Side-chain changes in a nanobody directed at a Pelotomaculum plasmid stabilization system protein

Target, a plasmid stabilization system protein from an unclassified Pelotomaculum (possibly a single domain of it): MGQKKYEVIISDAALNMLDSHIDFLARVNVNAARRTMDEILDNIESLQFNPERFPSYENRFLTDSHYRKMLSAKRYFIIYEISGNNVFVDYIVDCRQDYDWLIIS

Starting binder, a 125-residue nanobody: QVQLVESGGGSVQAGGSLRLSCAASGQTDDVKSYGWFRQAPGKEREGVAALALATGSTYYADSVKGRFTVSLDNAKNTVYLQMNSLKPEDTALYYCAALERKLVGGSLVIKYDYWGQGTQVTVSA

The predicted pose of the binder on its target:
């Protein structure tokens, strides 16, 4: 059986997180910020193909979540879940932060 | 609106090669990825290969890795799928598709919205 096609949806909250990360980087290097944004968005788009290839994300404060995490641009975790034919990207967090706590805030 | 026209399909014996072309026209400035999909009779459509335009990253189904190569000629707005070492299980109707990012109610929706009519590839044993 071939590879199932998914639609990818980046939530408003995740978009705001992305914007904040990119704005922070742009204060230092605008070209690096643009490249980082492109890489993150291209990686997120790739979740249309075989999105179960990345590991489950277990948040110590959340129960019953079916989140997965994908490392993107060396520094960010893309936190998403698969539901039906959709991939929902709910968070984009810096991998060096306590993102378990940040996500429930 | 994006229009996609595939060509280059045909019949070939196992081990042979084909190159599919997909001519893109219309409002292509907003396209972020081109993809190749295929559907064999009685099966679901599956992703074969994709090219992300901003980074040049490529994605391949495991069944075609090392045999198929996707590429883009920007000057011609034409996407290619080079298919080598073809096998009978590659027999399918091959579609080109174009992806845009659309803002819907504050969320960004990413999917392949534009599709060609398909071109038939038949690989005989």
């Amino acid at each position: 059986m071939g590879q199932k096609k998914y639609e990818v949806i980046i939530s408003d909250a995740a978009l705001n997180m992305l914007d904040s990360h990119i704005d922070f980087l742009a204060r230092v290097n605008v070209n690096a910020a643009r490249r980082t944004m492109d890489e993150i968005l291209d990686n997120i788009e790739s979740l249309q193909f075989n999105p179960e290839r990345f590991p489950s994300y277990e948040n110590r404060f959340l129960t019953d979540s079916h989140y997965r995490k994908m490392l993107s641009a060396k520094r960010y975790f893309i936190i998403y879940e698969i539901s039906g034919n959709n991939v929902f990207v709910d968070y984009i967090v810096d991998c060096r932060q306590d993102y378990d706590w940040l996500i429930i805030s | 609106q994006v229009q996609l026209v595939e060509s280059g399909g045909g019949s070939v014996q196992a081990g042979g090669s084909l190159r599919l072309s997909c001519a893109a026209s219309g409002q292509t400035d907003d396209v972020k990825s081109y993809g190749w999909f295929r559907q064999a009779p009685g099966k679901e459509r599956e992703g074969v290969a994709a090219l992300a335009l901003a980074t040049g990253s490529t994605y391949y189904a495991d069944s075609v890795k090392g045999r198929f190569t996707v590429s883009l000629d920007n000057a011609k707005n034409t996407v290619y799928l080079q298919m080598n070492s073809l096998k009978p299980e590659d027999t399918a109707l091959y579609y080109c598709a174009a992806l845009e990012r659309k803002l819907v109610g504050g969320s960004l929706v990413i999917k392949y919205d534009y599709w060609g009519q398909g071109t038939q590839v038949t690989v005989s044993a």

The site comprised a target strand (Glu7 to Ile10), a helical face (Asp38 to Gln48) and nearby residues, including Gln3, Lys5, Leu15 and Phe49. The binder's CDR3 paired with the strand through the backbones of Leu108 and Ile110, its CDR2 lay against the helix, and its framework met the target's N-terminal residues and Phe49. Numbering is sequential along each chain and follows no antibody scheme.

All structures and binding outcomes described here were computed, and none was measured. Each design was made from the current lead, initially the starting binder, and compared with it. Changes always refer to binder residues.

(1) Arg101Tyr altered a CDR3 residue that packed against target Leu41 and formed salt bridges with Asp42 and Glu45. The change was predicted to make the binder far inferior to the current lead. No reliable binding mode emerged. Losing the charge beside an acidic helix may have mattered in this sequence background, although there were no contacts to confirm it.

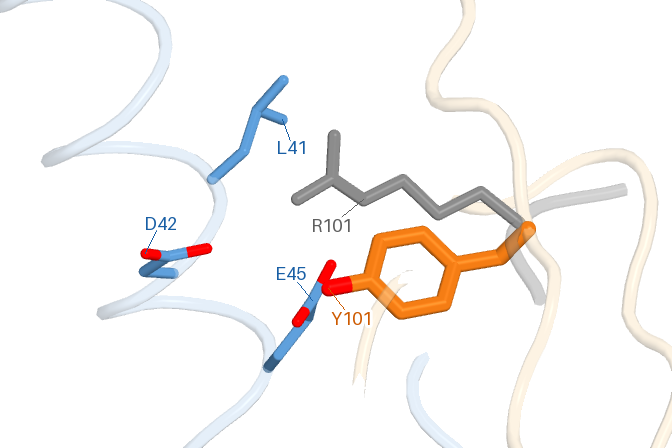
Arg101Tyr near target Leu41, Asp42 and Glu45, with the old side chain gray, the new one orange and target residues blue. The close-ups each come from a single predicted structure, whose polar contacts are dashed; the description keeps to bonds found in a majority of the models.

(2) Ser33Ala+Ser107Asp+Leu108Phe+Val109Pro spanned CDR1 and CDR3. Leu108 hydrogen-bonded to the backbone of target Ile10 and packed against Ile10 and Leu15, whereas Ser33 only grazed Glu45, Ser107 the Ile9 to Asp12 stretch and Leu15, and Val109 the strand at Val8 and Ile9. The set greatly weakened predicted binding, and the complex could not be modelled with confidence. Proline may have distorted the paired strand, or aspartate repelled target Asp12, but no change was isolated.

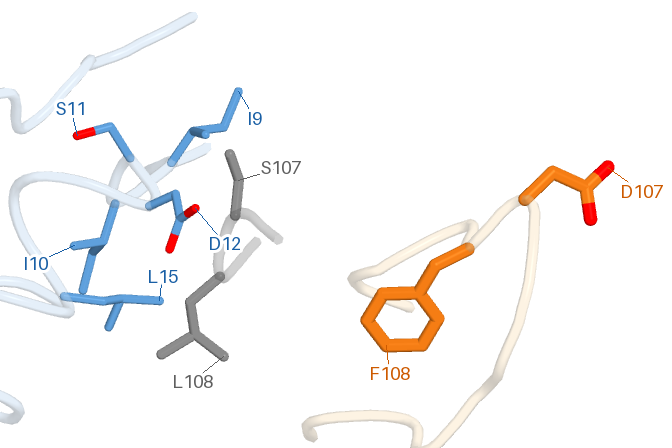
Leu108Phe and Ser107Asp beside target Ile10, Asp12 and Leu15.

(3) Arg101Lys kept a positive charge at the position bridging target Asp42 and Glu45 and touching Leu41. Introduced into the current lead, it loosened modelled binding sharply and left the binder's placement uncertain. Charge alone was apparently insufficient: lysine lacks arginine's flat guanidinium group, which can both pack and donate hydrogen bonds in several directions.

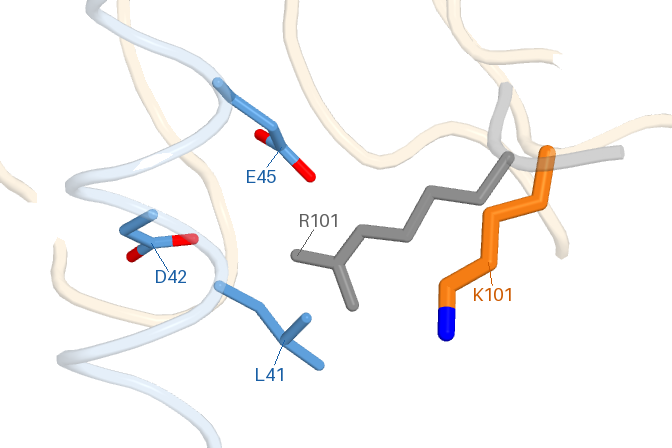
Arg101Lys with target Leu41, Asp42 and Glu45.

(4) Tyr112Thr replaced a CDR3 ring that rested on target Gln48 and Phe49. The computed verdict was a severely impaired binder, for which no dependable pose was found. A short, branched side chain probably could not cover the surface that the ring had buried.

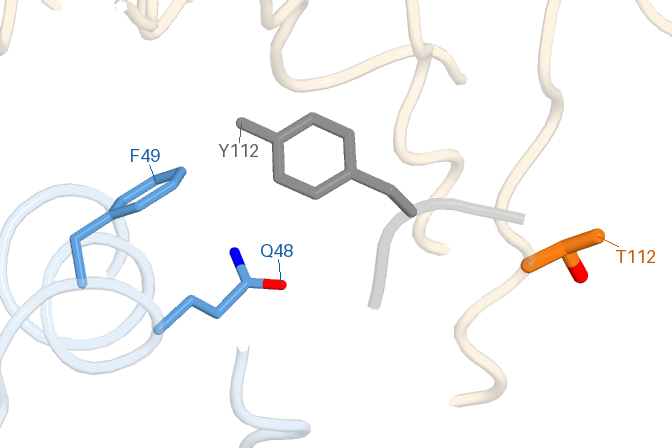
Tyr112Thr next to target Gln48 and Phe49.

(5) Ser33Arg placed a long cation in CDR1, where serine had made only marginal contact with target Glu45. In predicted binding, this design fell far below the current lead. It had no credible docked arrangement. Although the charge complemented Glu45, arginine may have been too bulky for a spot where binder Arg101 already engaged that glutamate.

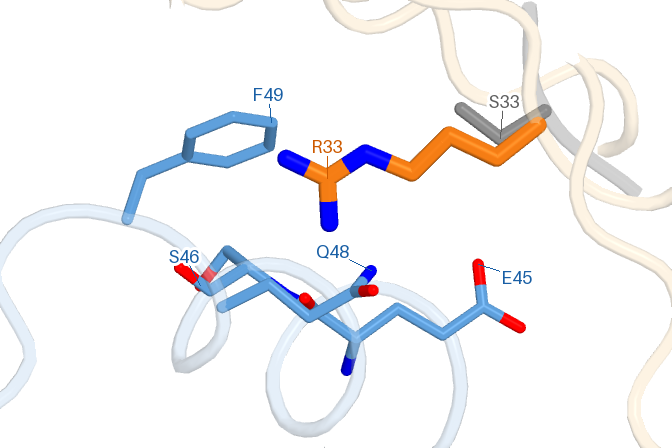
Ser33Arg near target Glu45, Gln48 and Phe49.

(6) Arg101Asn put a small, neutral amide in place of the arginine contacting target Leu41, Asp42 and Glu45. The change greatly weakened computed binding, with no well-defined complex. Asparagine presumably lacked the reach to make up for the lost salt bridges and packing.

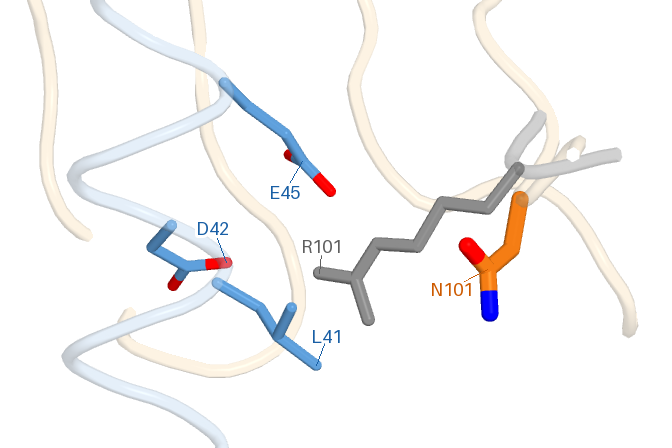
Arg101Asn facing target Leu41, Asp42 and Glu45.

(7) Lys111Ser shortened a CDR3 side chain that packed against target Glu7. In the current lead, the change tightened predicted binding, and it was carried forward. Serine only brushed Glu7 and Gln48. Elsewhere, binder Leu99 began packing against Glu45, while binder Gly47 lost its backbone hydrogen bond to Gln3. The lysine had formed no salt bridge with Glu7, so shortening it may have cost little and let CDR3 settle differently, though the contacts did not clearly explain the gain.

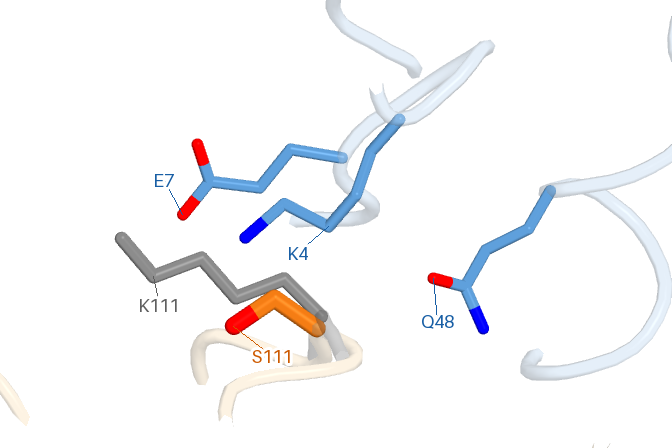
Lys111Ser with target Lys4, Glu7 and Gln48.

(8) Tyr59Lys altered a CDR2 residue that, in the current lead, packed against target Phe49. The modelled result was a heavily impaired binder whose position on the target was unresolved. A flexible, charged chain was probably a poor substitute for an aromatic ring beside phenylalanine.

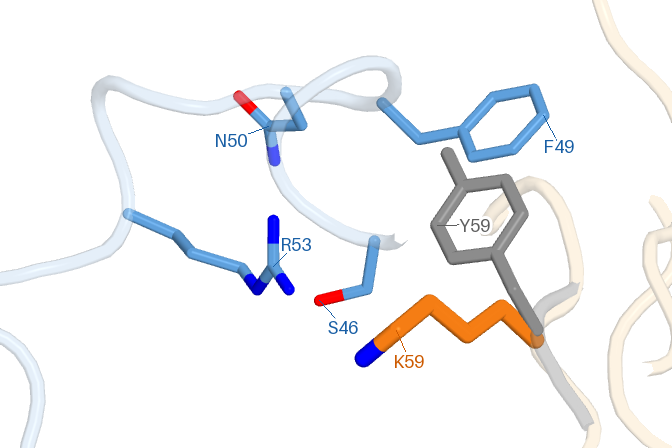
Tyr59Lys near target Ser46, Phe49, Asn50 and Arg53.

(9) Thr55Lys replaced a CDR2 residue that lay against target Asp38, Glu39 and Asp42, hydrogen-bonding to Asp42 through both backbone and side chain. The change was expected to make the binder much inferior to the current lead, and it yielded no trustworthy pose. Despite the acidic surroundings, the close fit of a small hydroxyl-bearing residue seemed to matter more than added positive charge.

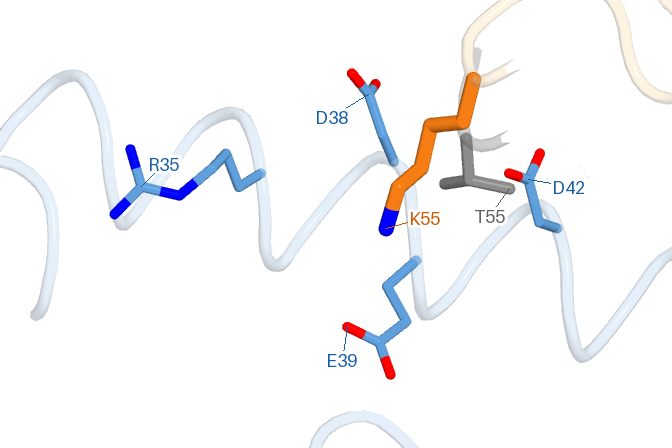
Thr55Lys against target Asp38, Glu39 and Asp42.

(10) Lys32Asp+Leu99Asn+Arg101Asn+Tyr112Leu involved CDR1 and CDR3. Lys32 skimmed target Glu45 and Leu99 packed against it, Arg101 engaged Leu41, Asp42 and Glu45, and Tyr112 covered Gln48 and Phe49. Together the changes greatly weakened predicted binding, and no convincing complex formed. Arg101Asn had been damaging by itself in the starting binder and may have sufficed here, so the other changes could not be judged.

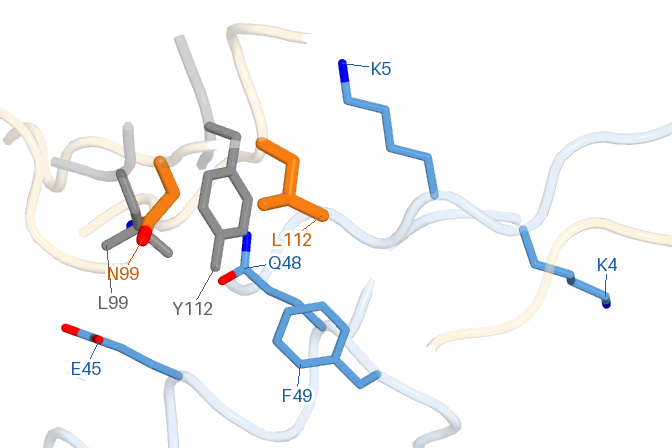
Tyr112Leu and Leu99Asn near target Glu45, Gln48 and Phe49.

(11) Ser107Phe enlarged a CDR3 residue in light contact with target Ile9 to Asp12 and Leu15. Built into the current lead, it loosened computed binding drastically, leaving the docking geometry in doubt. Light contact need not mean free space: the ring may have crowded the end of the paired strand or disturbed the loop's turn.

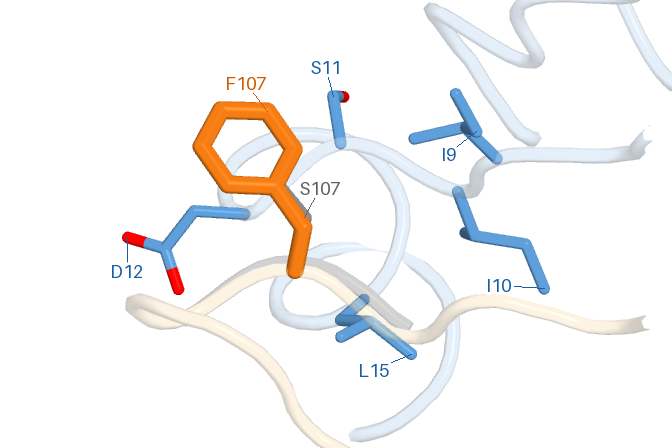
Ser107Phe beside target Ile10, Ser11, Asp12 and Leu15.

(12) Tyr112Gly removed the side chain that covered target Gln48 and Phe49. The prediction was a badly impaired binder with no settled pose. As with threonine, loss of the ring's packing was the likely cause, perhaps compounded by a more flexible backbone.

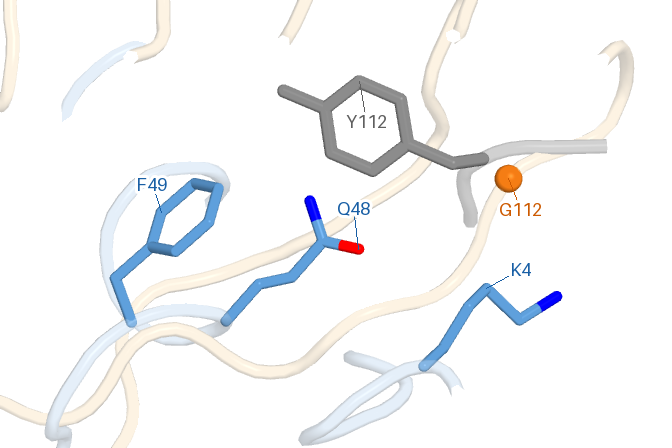
Tyr112Gly with target Lys4, Gln48 and Phe49.

(13) Arg101Tyr was tried again, now alongside Ser111, with the arginine still touching target Leu41 and bridging Asp42 and Glu45. The change was predicted to make the binder superior to the current lead, and it was retained. Tyrosine preserved the Leu41 packing and hydrogen-bonded to Glu45, as binder Ser33 now also did. Binder Ala50 and Val109 lost their packing against Phe49 and Ile9, respectively. A long, flat hydrogen-bond donor could apparently replace the salt bridges. Only Lys111Ser distinguished this design from design 1, so the effect at position 101 depended on position 111, for reasons the contacts did not reveal.

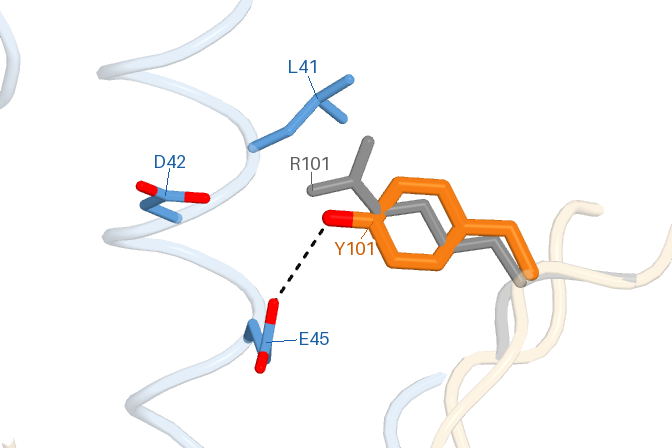
Arg101Tyr alongside target Leu41, Asp42 and Glu45.

(14) Leu103Phe enlarged a CDR3 residue that only grazed target Leu15. It left modelled binding essentially as it was and was not adopted. Phenylalanine touched Leu15 just as lightly, suggesting a peripheral position where extra hydrophobic bulk buried little.

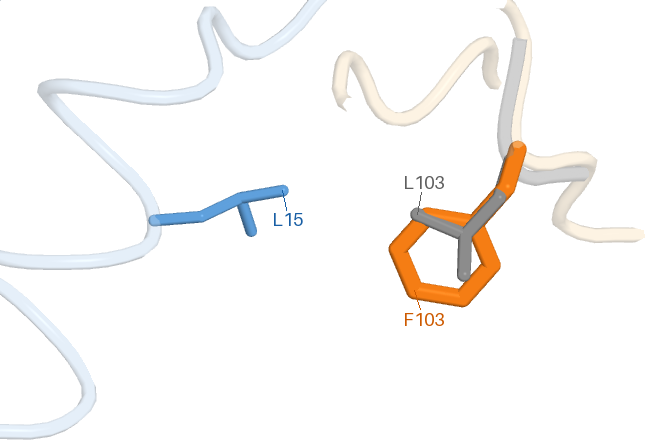
Leu103Phe near target Leu15.

(15) Glu100Ile+Lys102Arg+Leu103Phe+Asp113Asn lay entirely in CDR3. Leu103 brushed target Leu15, and the other residues had no persistent target contact. Added to the current lead, the set tightened predicted binding, and all four changes were kept. Arg102 formed a salt bridge with Glu7, Phe103 remained marginal, and Ile100 and Asn113 made no lasting contact. Binder Ala50 regained Phe49 and Ile110 packed against Gln48, while the Ser33 bond to Glu45 and the Tyr101 packing against Leu41 disappeared. The new salt bridge and the removal of negative charge near an acidic site were plausible contributors, but only Leu103Phe had been tested alone, with little effect.

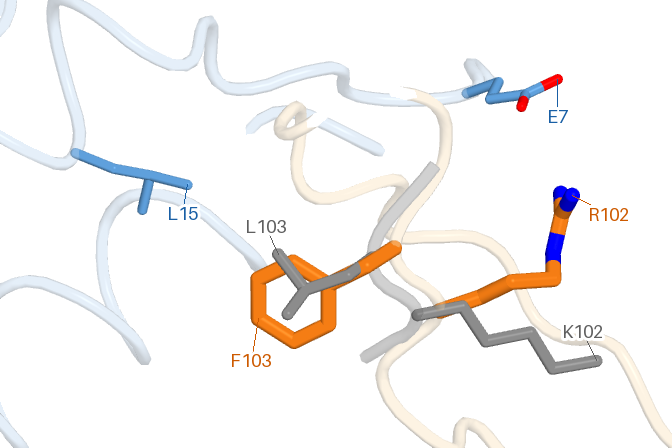
Lys102Arg and Leu103Phe with target Glu7 and Leu15.

(16) Tyr59Lys+Leu99Phe+Tyr101Ser+Tyr112Pro spanned CDR2 and CDR3. Tyr59 hydrogen-bonded to target Gln3 and packed against Phe49, Leu99 skimmed Gln48, Tyr101 bonded to and rested on Glu45, and Tyr112 covered Gln48 and Phe49. The computed verdict was a severely impaired binder that could not be placed reliably. The loss of the interface tyrosines was a likely cause, in keeping with earlier single changes at positions 59 and 112, but individual effects could not be separated.

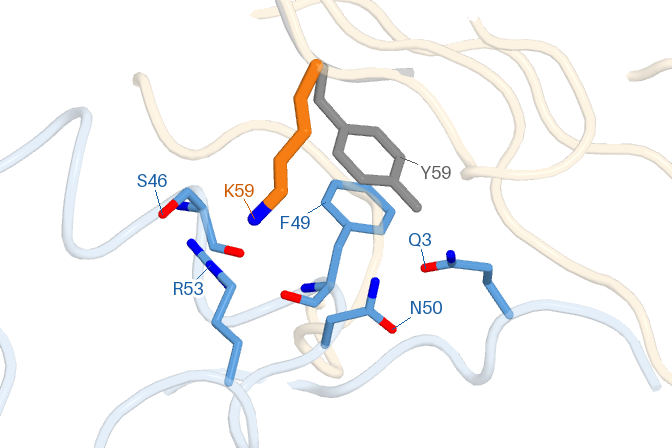
Tyr59Lys near target Gln3, Phe49 and Arg53.

(17) Ser111Gly trimmed a CDR3 residue that by now packed against target Glu7. In predicted binding, the design was far inferior to the current lead. Glycine lost Glu7 and barely reached Gln48. Binder Phe37 and Ala50 also came away from Phe49, and Thr55 from Asp38. These distant losses suggested that a small side chain at position 111 helped hold the loop, and with it the whole binder, in position.

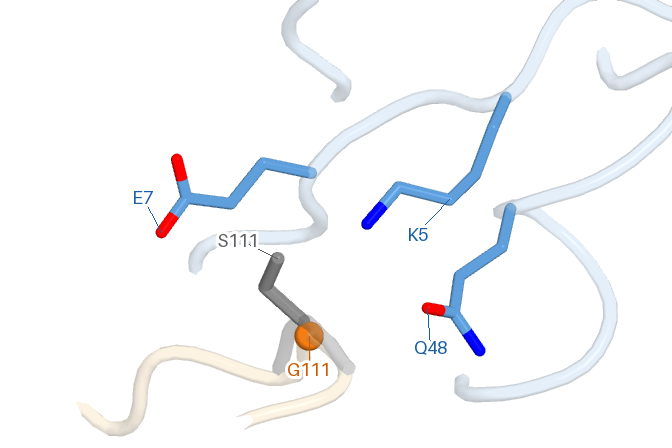
Ser111Gly with target Lys5, Glu7 and Gln48.

The best binder overall was design 15, which carried Glu100Ile+Arg101Tyr+Lys102Arg+Leu103Phe+Lys111Ser+Asp113Asn. Its interface was modelled with confidence, and it was predicted to bind far better than the starting nanobody.

Final sequence: QVQLVESGGGSVQAGGSLRLSCAASGQTDDVKSYGWFRQAPGKEREGVAALALATGSTYYADSVKGRFTVSLDNAKNTVYLQMNSLKPEDTALYYCAALIYRFVGGSLVISYNYWGQGTQVTVSA

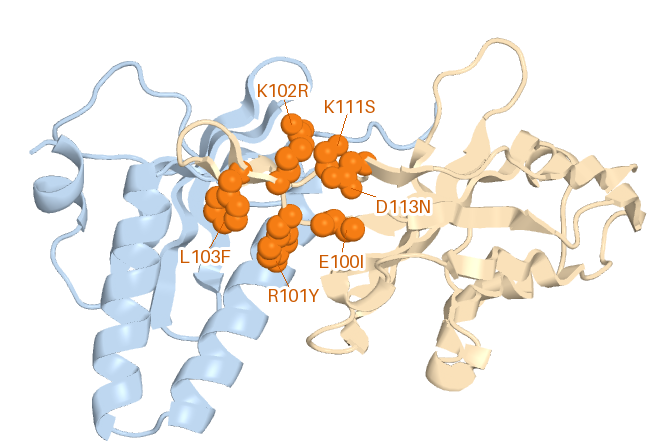
The final complex, with the target pale blue, the binder pale orange and side chains that differ from the start shown as orange spheres.

The predictions favored a binder that paired with the target strand through the backbones of Leu108 and Ile110, with their hydrophobic side chains over target Val8, Ile10 and Leu15, although neither position was varied alone. They favored aromatic residues at binder positions 59 and 112, around target Phe49, and a compact hydrogen-bonding threonine at 55, against Asp42. Position 111 did best with serine rather than lysine or glycine. With that serine present, tyrosine at 101 was preferred to arginine as the partner for target Glu45. Arginine at 102, facing target Glu7, belonged to a favorable set that also removed acidic residues from CDR3, while position 103 accepted leucine or phenylalanine.

The predictions disfavored removing the rings around Phe49, placing bulky residues at binder positions 33, 55 or 107, and using lysine or asparagine at 101, at least in the starting background. Acidic as the site was, a positive side chain appeared useful only where its length and shape also fitted.